Q: The target is a KIB1-4 beta-propeller domain-containing protein from durum wheat, possibly a single domain of it: MLLANVFSGCTYDGDDDRCFLVGLDGHMLLVFRKRTSIFPGVLRFDTVTRQLVPMWSIGRFAIFVGHRRCVAVDADKFPGIEPNCVYFTRHLDRSARIWKYNFNLIQVISEDVDFLEHDDQFVLVADRPFTIIHLLSSYIINMPDSQLPF

The starting design is a 72-residue minibinder: QKFSKKEVAKNMLDAFKLLLKMAKKYLKKKKKKGKKSKKGLTAADEVLEFVAKQANGDEKKFEEKVEKEAKQ

Here is the predicted structure of the unmutated complex.
């Protein structure tokens, strides 16, 4: 069972920059994906104090973020998902790869999860059976709507 | 690839600046219409409006906070 309390409701349409709203453990997180950044930024919006708080950790949770989709999960419920990490896509052209930012190590590595473009979708390059990482990565990398909002 | 805390702090500051830019664009779009749309506000619109009202002028404060925390 996925702990995906919220989804993206905030899209900034400047040069592939994106901001996602994610509900996590009763908190509102803002996940930023910028074209020029090597890895996503995460801020917390405190609705009581009305302040933005930098996030140096997301604890037992993991975030998966692509160009149009973002989901958070409780990594303790899914063997194979590493907690305190953000799984993300970078450049999408004819192929794509999943990268992982680890908050503990302050490090980005490749997850060896690759996709090839076919008919306006990204198709996973992997043998069955698929892991949870494969499924969540496939979810965030693909667009249900081919028309951009801007 | 491994990063320094200073690089992470810059990444966070860049995220804050992006949010401010989005909030300013939201305000500009709202003024251009000449009336508020009472229909169809998303959660994202509400966050942008909220941030626009508060974050104006707070960038320096946020930068100082992030830099302080990066040294810890």
């Amino acid at each position: 069972m996925l702990l995906a309390n919220v989804f993206s409701g905030c899209t900034y349409d400047g040069d592939d920059d994106r901001c996602f709203l994610v509900g996590l453990d009763g908190h509102m997180l803002l996940v930023f994906r910028k074209r020029t950044s090597i890895f996503p930024g995460v801020l917390r919006f405190d609705t009581v104090t009305r302040q933005l708080v930098p996030m140096w950790s997301i604890g037992r949770f993991a975030i998966f973020v692509g160009h149009r989709r973002c989901v958070a999960v409780d990594a303790d419920k899914f063997p194979g998902i590493e907690p305190n990490c953000v799984y993300f896509t970078r450049h999408l052209d004819r192929s794509a790869r999943i990268w992982k930012y680890n908050f503990n190590l302050i490090q980005v590595i490749s997850e060896d999860v690759d996709f090839l473009e076919h008919d306006d979708q990204f198709v996973l390059v992997a043998d069955r059976p698929f892991t949870i990482i494969h499924l969540l990565s496939s979810y965030i990398i693909n667009m249900p709507d081919s028309q951009l909002p801007f | 690839q491994k990063f320094s805390k200073k690089e992470v702090a810059k990444n966070m500051l860049d995220a804050f600046k992006l949010l401010l830019k989005m909030a300013k664009k939201y305000l500009k779009k709202k003024k251009k219409k000449g009336k508020k749309s009472k229909k169809g506000l998303t959660a994202a619109d509400e966050v942008l409006e909220f941030v626009a009202k508060q974050a104006n002028g707070d960038e320096k404060k946020f930068e100082e906070k992030v830099e302080k925390e990066a040294k810890q």

How does it sit on the target?

A: All structures and binding effects here are computed, not measured. The binder's opening loop forms backbone hydrogen bonds with a target strand at I106 and V108. Helix 1 lays M12, F16, L19 and M22 across a largely hydrophobic surface that includes the target's W56, L43, F32 and Y12. From helix 3, F50 meets the target's F45, F62 its P54, and E69 its W56.

Q: Does the binder substitution V66A leave binding unchanged?

A: Yes, predicted binding is about the same. V66 in helix 3 rests on the target's P54, while alanine only grazes P54 and W56. Small gains elsewhere, such as F62 reaching the target's V53, may compensate.

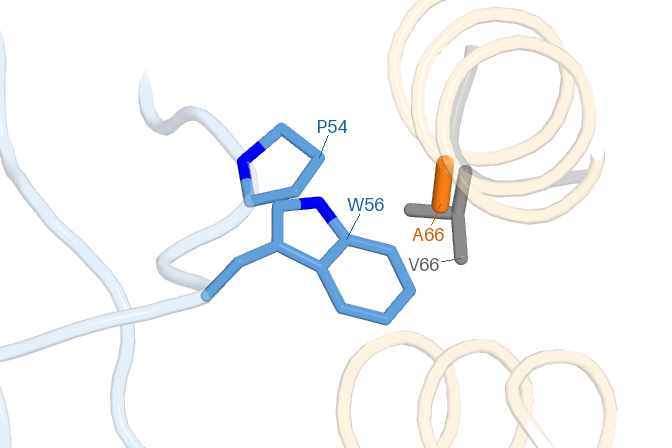
V66A near the target's P54 and W56, with the old side chain gray, the new one orange and target residues blue. Dashes in these pictures mark polar contacts in a single prediction; the text counts only contacts that most of the models share.

Q: What is the outcome of F3Y, L18Q, K25Y and E69H together?

A: No meaningful shift is predicted. Y3 keeps its backbone hydrogen bond but loses packing against the target's F39 and I106, and H69 loses the hydrogen bond to the target's W56. Q18 trades some packing for a hydrogen bond to the target's D17, and Y25 settles against the target's C10 and Y12. Gains and losses may cancel.

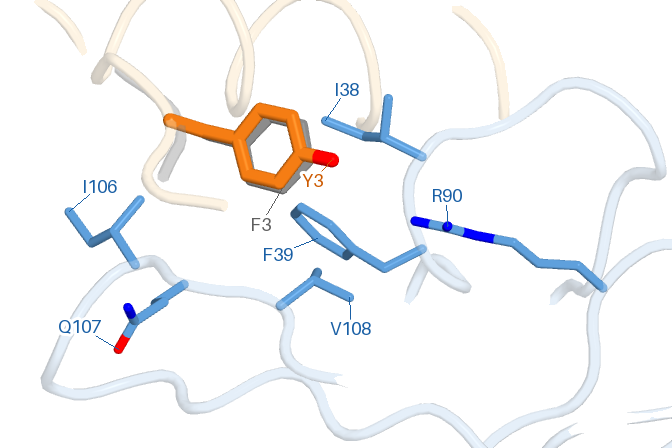
F3Y beside the target's I38, F39, I106 and V108.

Q: With Q1N, F3A, D14F and V66P, would the binder hold on more firmly?

A: No, it is predicted to hold far less firmly, and it cannot be placed reliably. Alanine removes the ring that lies against the target's I38 and F39, and proline may disrupt helix 3, but neither effect is isolated.

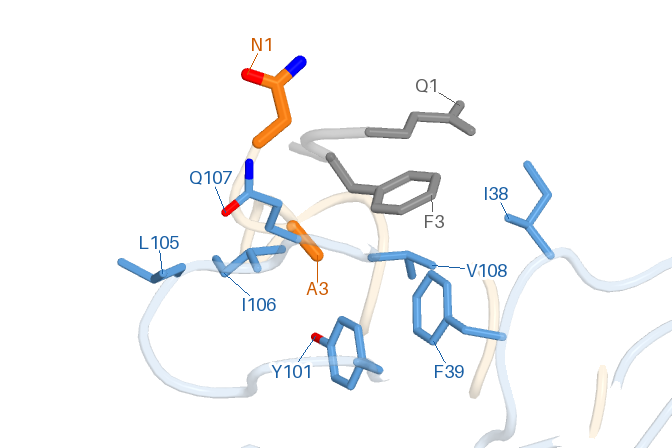
F3A and Q1N laid onto the earlier pose, near the target's F39, I106 and V108.

Q: Do Q1L, K2I, V51H and F62D strengthen the hold?

A: No, predicted binding gets much weaker, with no dependable pose. One plausible cause is F62D, which puts a charge where an aromatic ring covers the target's nonpolar L43 and P54.

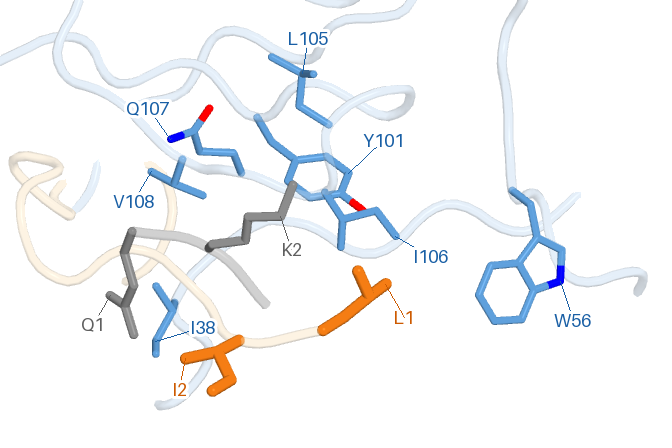
Q1L and K2I laid onto the earlier pose, near the target's L105, Q107 and V108.

Q: Does V51I leave binding where it is?

A: Yes, modelled binding is essentially unchanged. V51 in helix 3 has no steady contact, and the longer isoleucine reaches the target's L52 without evident benefit.

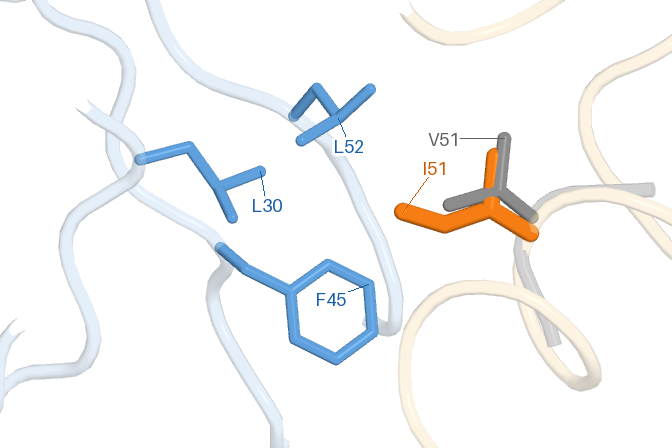
V51I with the target's L30, F45 and L52.

Q: What comes of Q1N, F16A, F50L and Q54N?

A: No real shift is expected. N1 keeps the backbone bond to the target's V108, L50 still meets the target's F45 and R50, and position 54 remains without a steady contact. A16 gives up most of the packing on the target's L43 and L52, suggesting that the large ring is dispensable in this candidate.

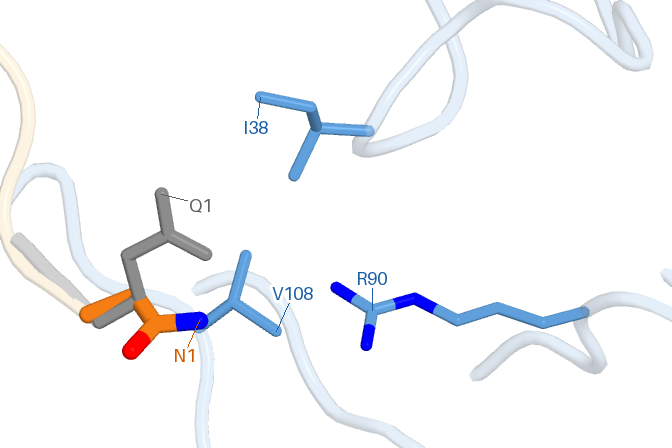
Q1N with the target's I38, R90 and V108.

Q: Would K2M give a firmer hold?

A: No, the predicted hold is about as firm as before. This loop residue exchanges a hydrogen bond to the backbone of the target's L105 for packing on its Q107. The starting design remains the current lead.

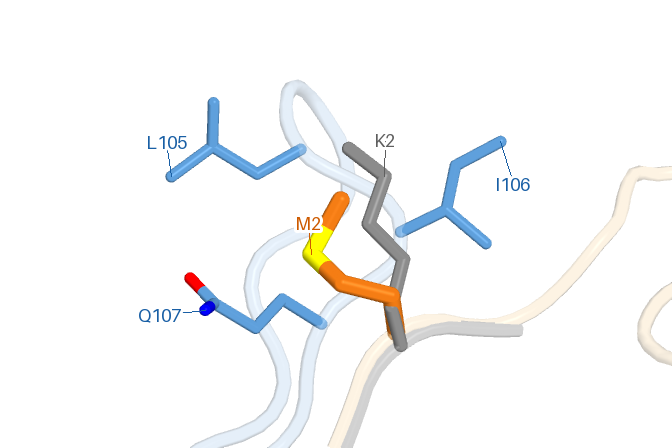
K2M beside the target's L105, I106 and Q107.

Q: Do F3L, A44L, V47I and F50Y strengthen binding?

A: Yes, predicted binding strengthens, and this candidate becomes the current lead, carrying all four forward. V47 in helix 3 scarcely reaches the target, whereas I47 packs against the target's L30 and F45. L3 keeps its backbone bond and shifts from the target's I38 and V108 toward Y101. L44 makes only light contact, and Y50 keeps the partners of F50. Better filling of a hydrophobic patch may help, though no single substitution can take the credit.

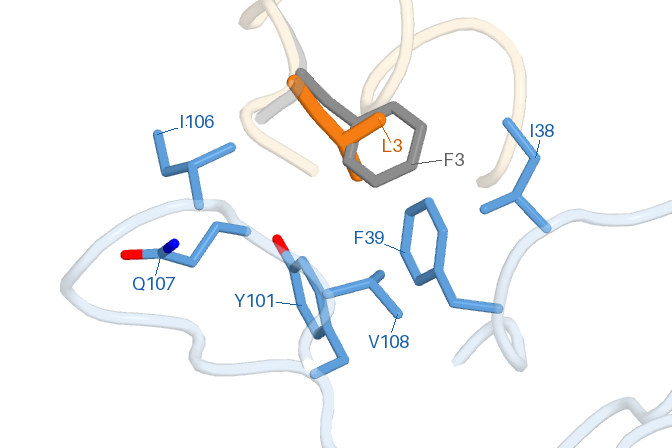
F3L among the target's I38, F39, Y101 and I106.

Q: Is binding unchanged by K2R, L3F, V8I and L19Y?

A: No, predicted binding falls sharply. R2, F3 and I8 each reach more of the target, and Y19 keeps the target's L30, F32 and L52, so their contacts do not explain the fall. Tyrosine may be too bulky or polar for that patch, which would fit I47 losing the target's L30.

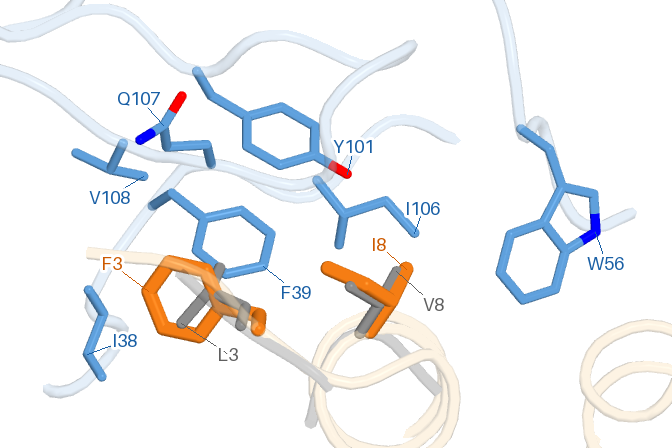
L3F and V8I with the target's F39, W56, Y101 and I106.

Q: What is the outcome of K5R, K25Q, L44Y and K65E?

A: A reduction in predicted binding. Q25 loses lysine's hydrogen bond to the backbone of the target's T11, R5 moves from the target's I106 to W56, and E65 stays on its P54. Y44 packs more fully, against the target's F7, C19, L21 and L30, yet the candidate still falls behind.

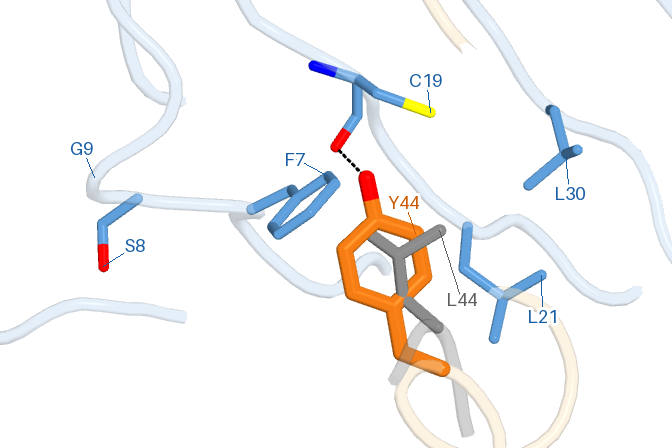
L44Y with the target's F7, C19, L21 and L30.

Q: Would the binder grip more firmly with L3A, N11V, K65A and A70E?

A: No, less firmly, as modelled. A3 loses its side-chain packing on the target's F39, Y101 and I106, and V11 cannot make asparagine's hydrogen bond to that F39's backbone. A65 still meets the target's P54, but E70 only brushes its W56, to which E69 no longer bonds. Any of these losses could contribute.

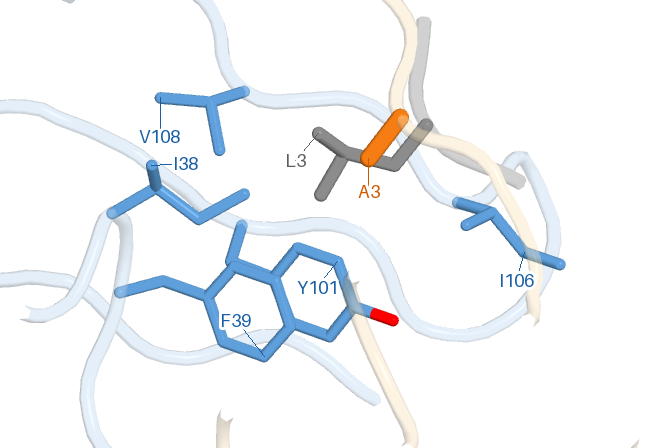
L3A near the target's F39, Y101 and I106.

Q: Do L3F, A9I, I47V and F62I strengthen the hold?

A: No, computed binding gets far weaker. F62 spans the target's L43, L52, V53 and P54, while I62, like I9, makes no lasting contact. V47 also loses the target's L30. Thinner packing along helix 3 probably outweighs the wider reach of F3.

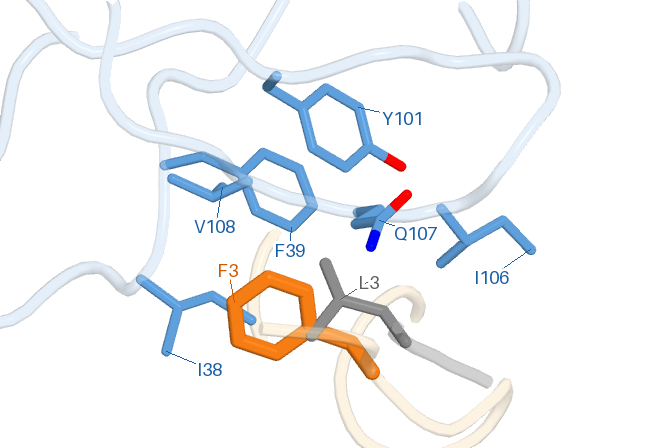
L3F with the target's I38, F39, I106, Q107 and V108.

Q: Does E69L alone leave binding unchanged?

A: No, predicted binding goes down. Glutamate lies against the target's W56 and hydrogen-bonds to it, whereas leucine moves to the target's P54. Tryptophan's ring NH is a donor, so losing its acceptor is a likely cost.

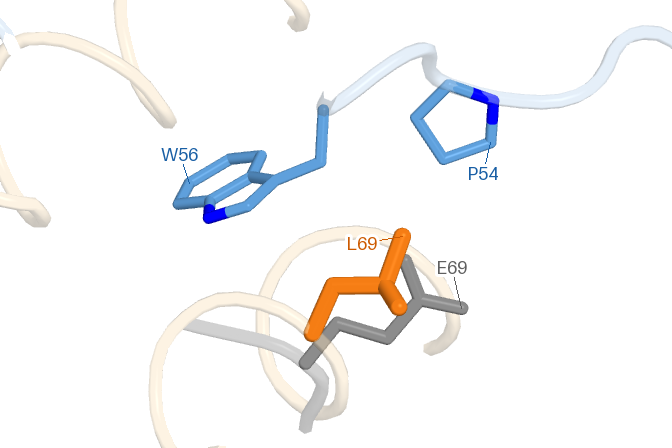
E69L beside the target's P54 and W56.

Q: What does K5H do to binding?

A: It reduces predicted binding. Both side chains sit early in helix 1 against the target's I106, so the contacts offer no clear explanation.

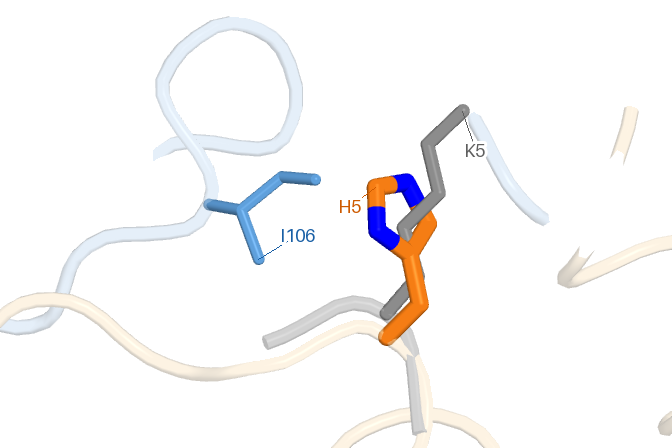
K5H beside the target's I106.

Q: Would K2M, S4G, M12R and E69K make the hold firmer?

A: No, it is predicted to be far looser. R12 loses methionine's contact with the target's M55, and both K69 and V8 come away from the target's W56. Positive charges may suit this mostly nonpolar patch poorly. K2M is neutral alone in the starting design, and G4 gives up only a faint contact.

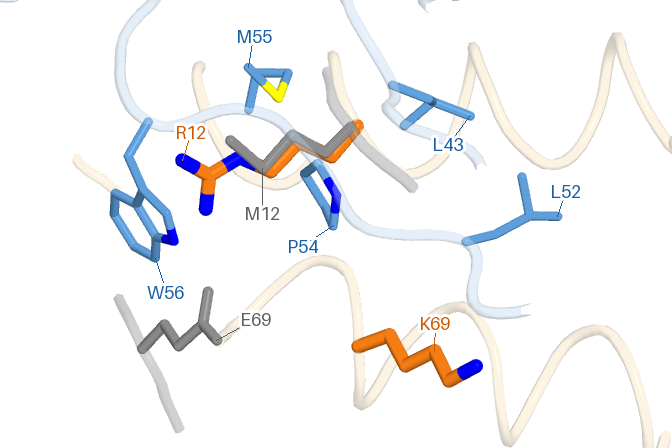
M12R and E69K with the target's P54, M55 and W56.

Q: Do L3Q, N11L, L44Q and K65I strengthen binding?

A: No, expected binding is much weaker, and no trustworthy pose emerges. Judging from the current lead, the glutamines bring polar groups to hydrophobic surfaces, and L11 cannot bond to the backbone of the target's F39 as asparagine does.

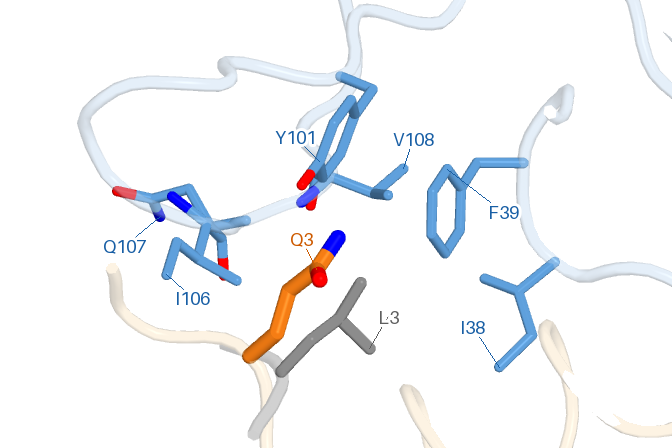
L3Q laid onto the earlier pose, near the target's F39, Y101 and I106.

Q: Does binding stay the same with L3F, M12Q, L44A and I47V?

A: No, it drops in the prediction. Three of these restore starting residues, and V47 loses the target's L30. Q12 replaces packing on the target's M55 with a hydrogen bond to its backbone. The reversions, the more polar residue 12, or both may be responsible.

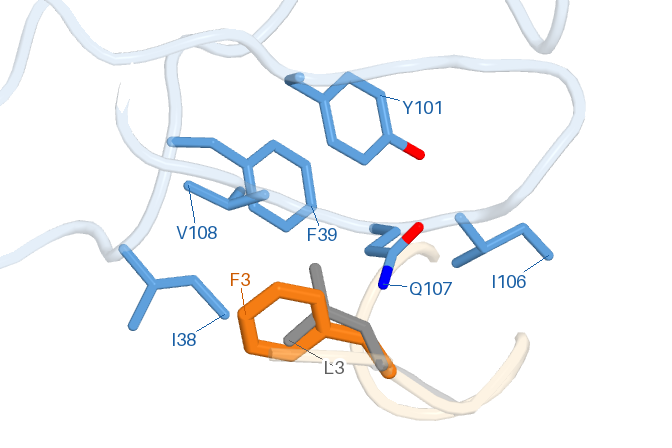
L3F among the target's I38, F39, I106 and V108.

Q: What is the outcome of V8H, M12F, I47Y and E69D?

A: A large predicted reduction, with the binder's placement left uncertain. Three rings replace aliphatic side chains at the interface and may crowd it, while aspartate may be too short to reach the target's W56.

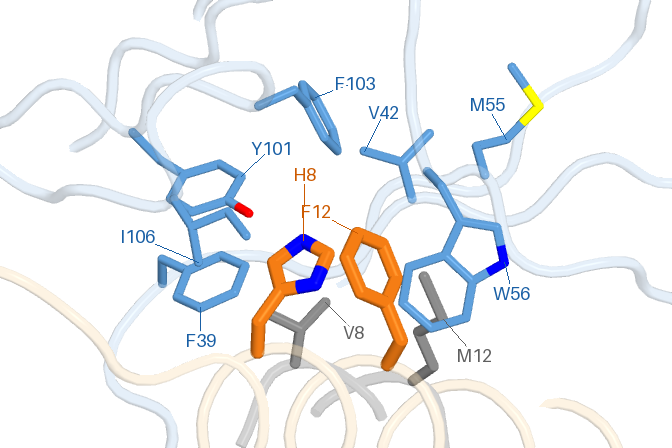
M12F and V8H near the target's F39, M55 and W56.

Q: With D58L, would the binder hold on more firmly?

A: Yes, more firmly by prediction, making this candidate the current lead. D58 in helix 3 has no steady partner, while leucine packs against the target's Q51. Elsewhere M22 gains the target's R18, though some contacts lapse, including that of I47 with the target's L30. The gain may come from extending the packed surface or from removing a charge at its edge.

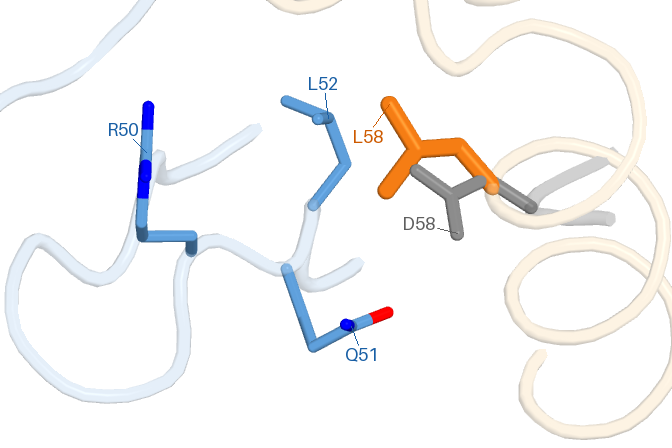
D58L beside the target's R50, Q51 and L52.

Q: Which design is best overall?

A: The one carrying F3L, A44L, V47I, F50Y and D58L. It is predicted to bind far better than the start, with a confidently modelled interface.

Its sequence is: QKLSKKEVAKNMLDAFKLLLKMAKKYLKKKKKKGKKSKKGLTALDEILEYVAKQANGLEKKFEEKVEKEAKQ

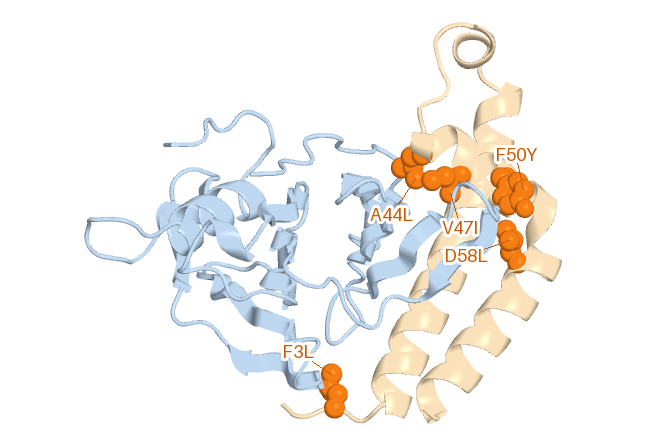
The final complex, with the target pale blue, the binder pale orange and side chains that differ from the start as orange spheres.

Q: What does this target want from a binder?

A: The predictions favor broad hydrophobic packing held by a few hydrogen bonds. The opening loop pairs its backbone with the target's I106 and V108, with a sizeable nonpolar residue such as leucine at position 3. In helix 1, they favor nonaromatic, nonpolar side chains at 8, 12 and 19, plus N11 to bond with the backbone of the target's F39. In helix 3, they favor L44, I47 and Y50 as a group over the target's L21 and F45, leucine at 58, an aromatic ring at 62, and glutamate at 69 for the target's W56. Binder positions 2, 51 and 66 tolerate the single substitutions tried.

The clearest things to avoid are E69L and K5H, each of which lowers predicted binding alone. With less certainty, because they come in combinations, the predictions also disfavor alanine or glutamine at 3, replacing N11, M12 or F62, tyrosine at 19 or 47, and proline within helix 3. Extra contacts alone do not ensure a better prediction, so each side chain's size and polarity should match the patch it meets.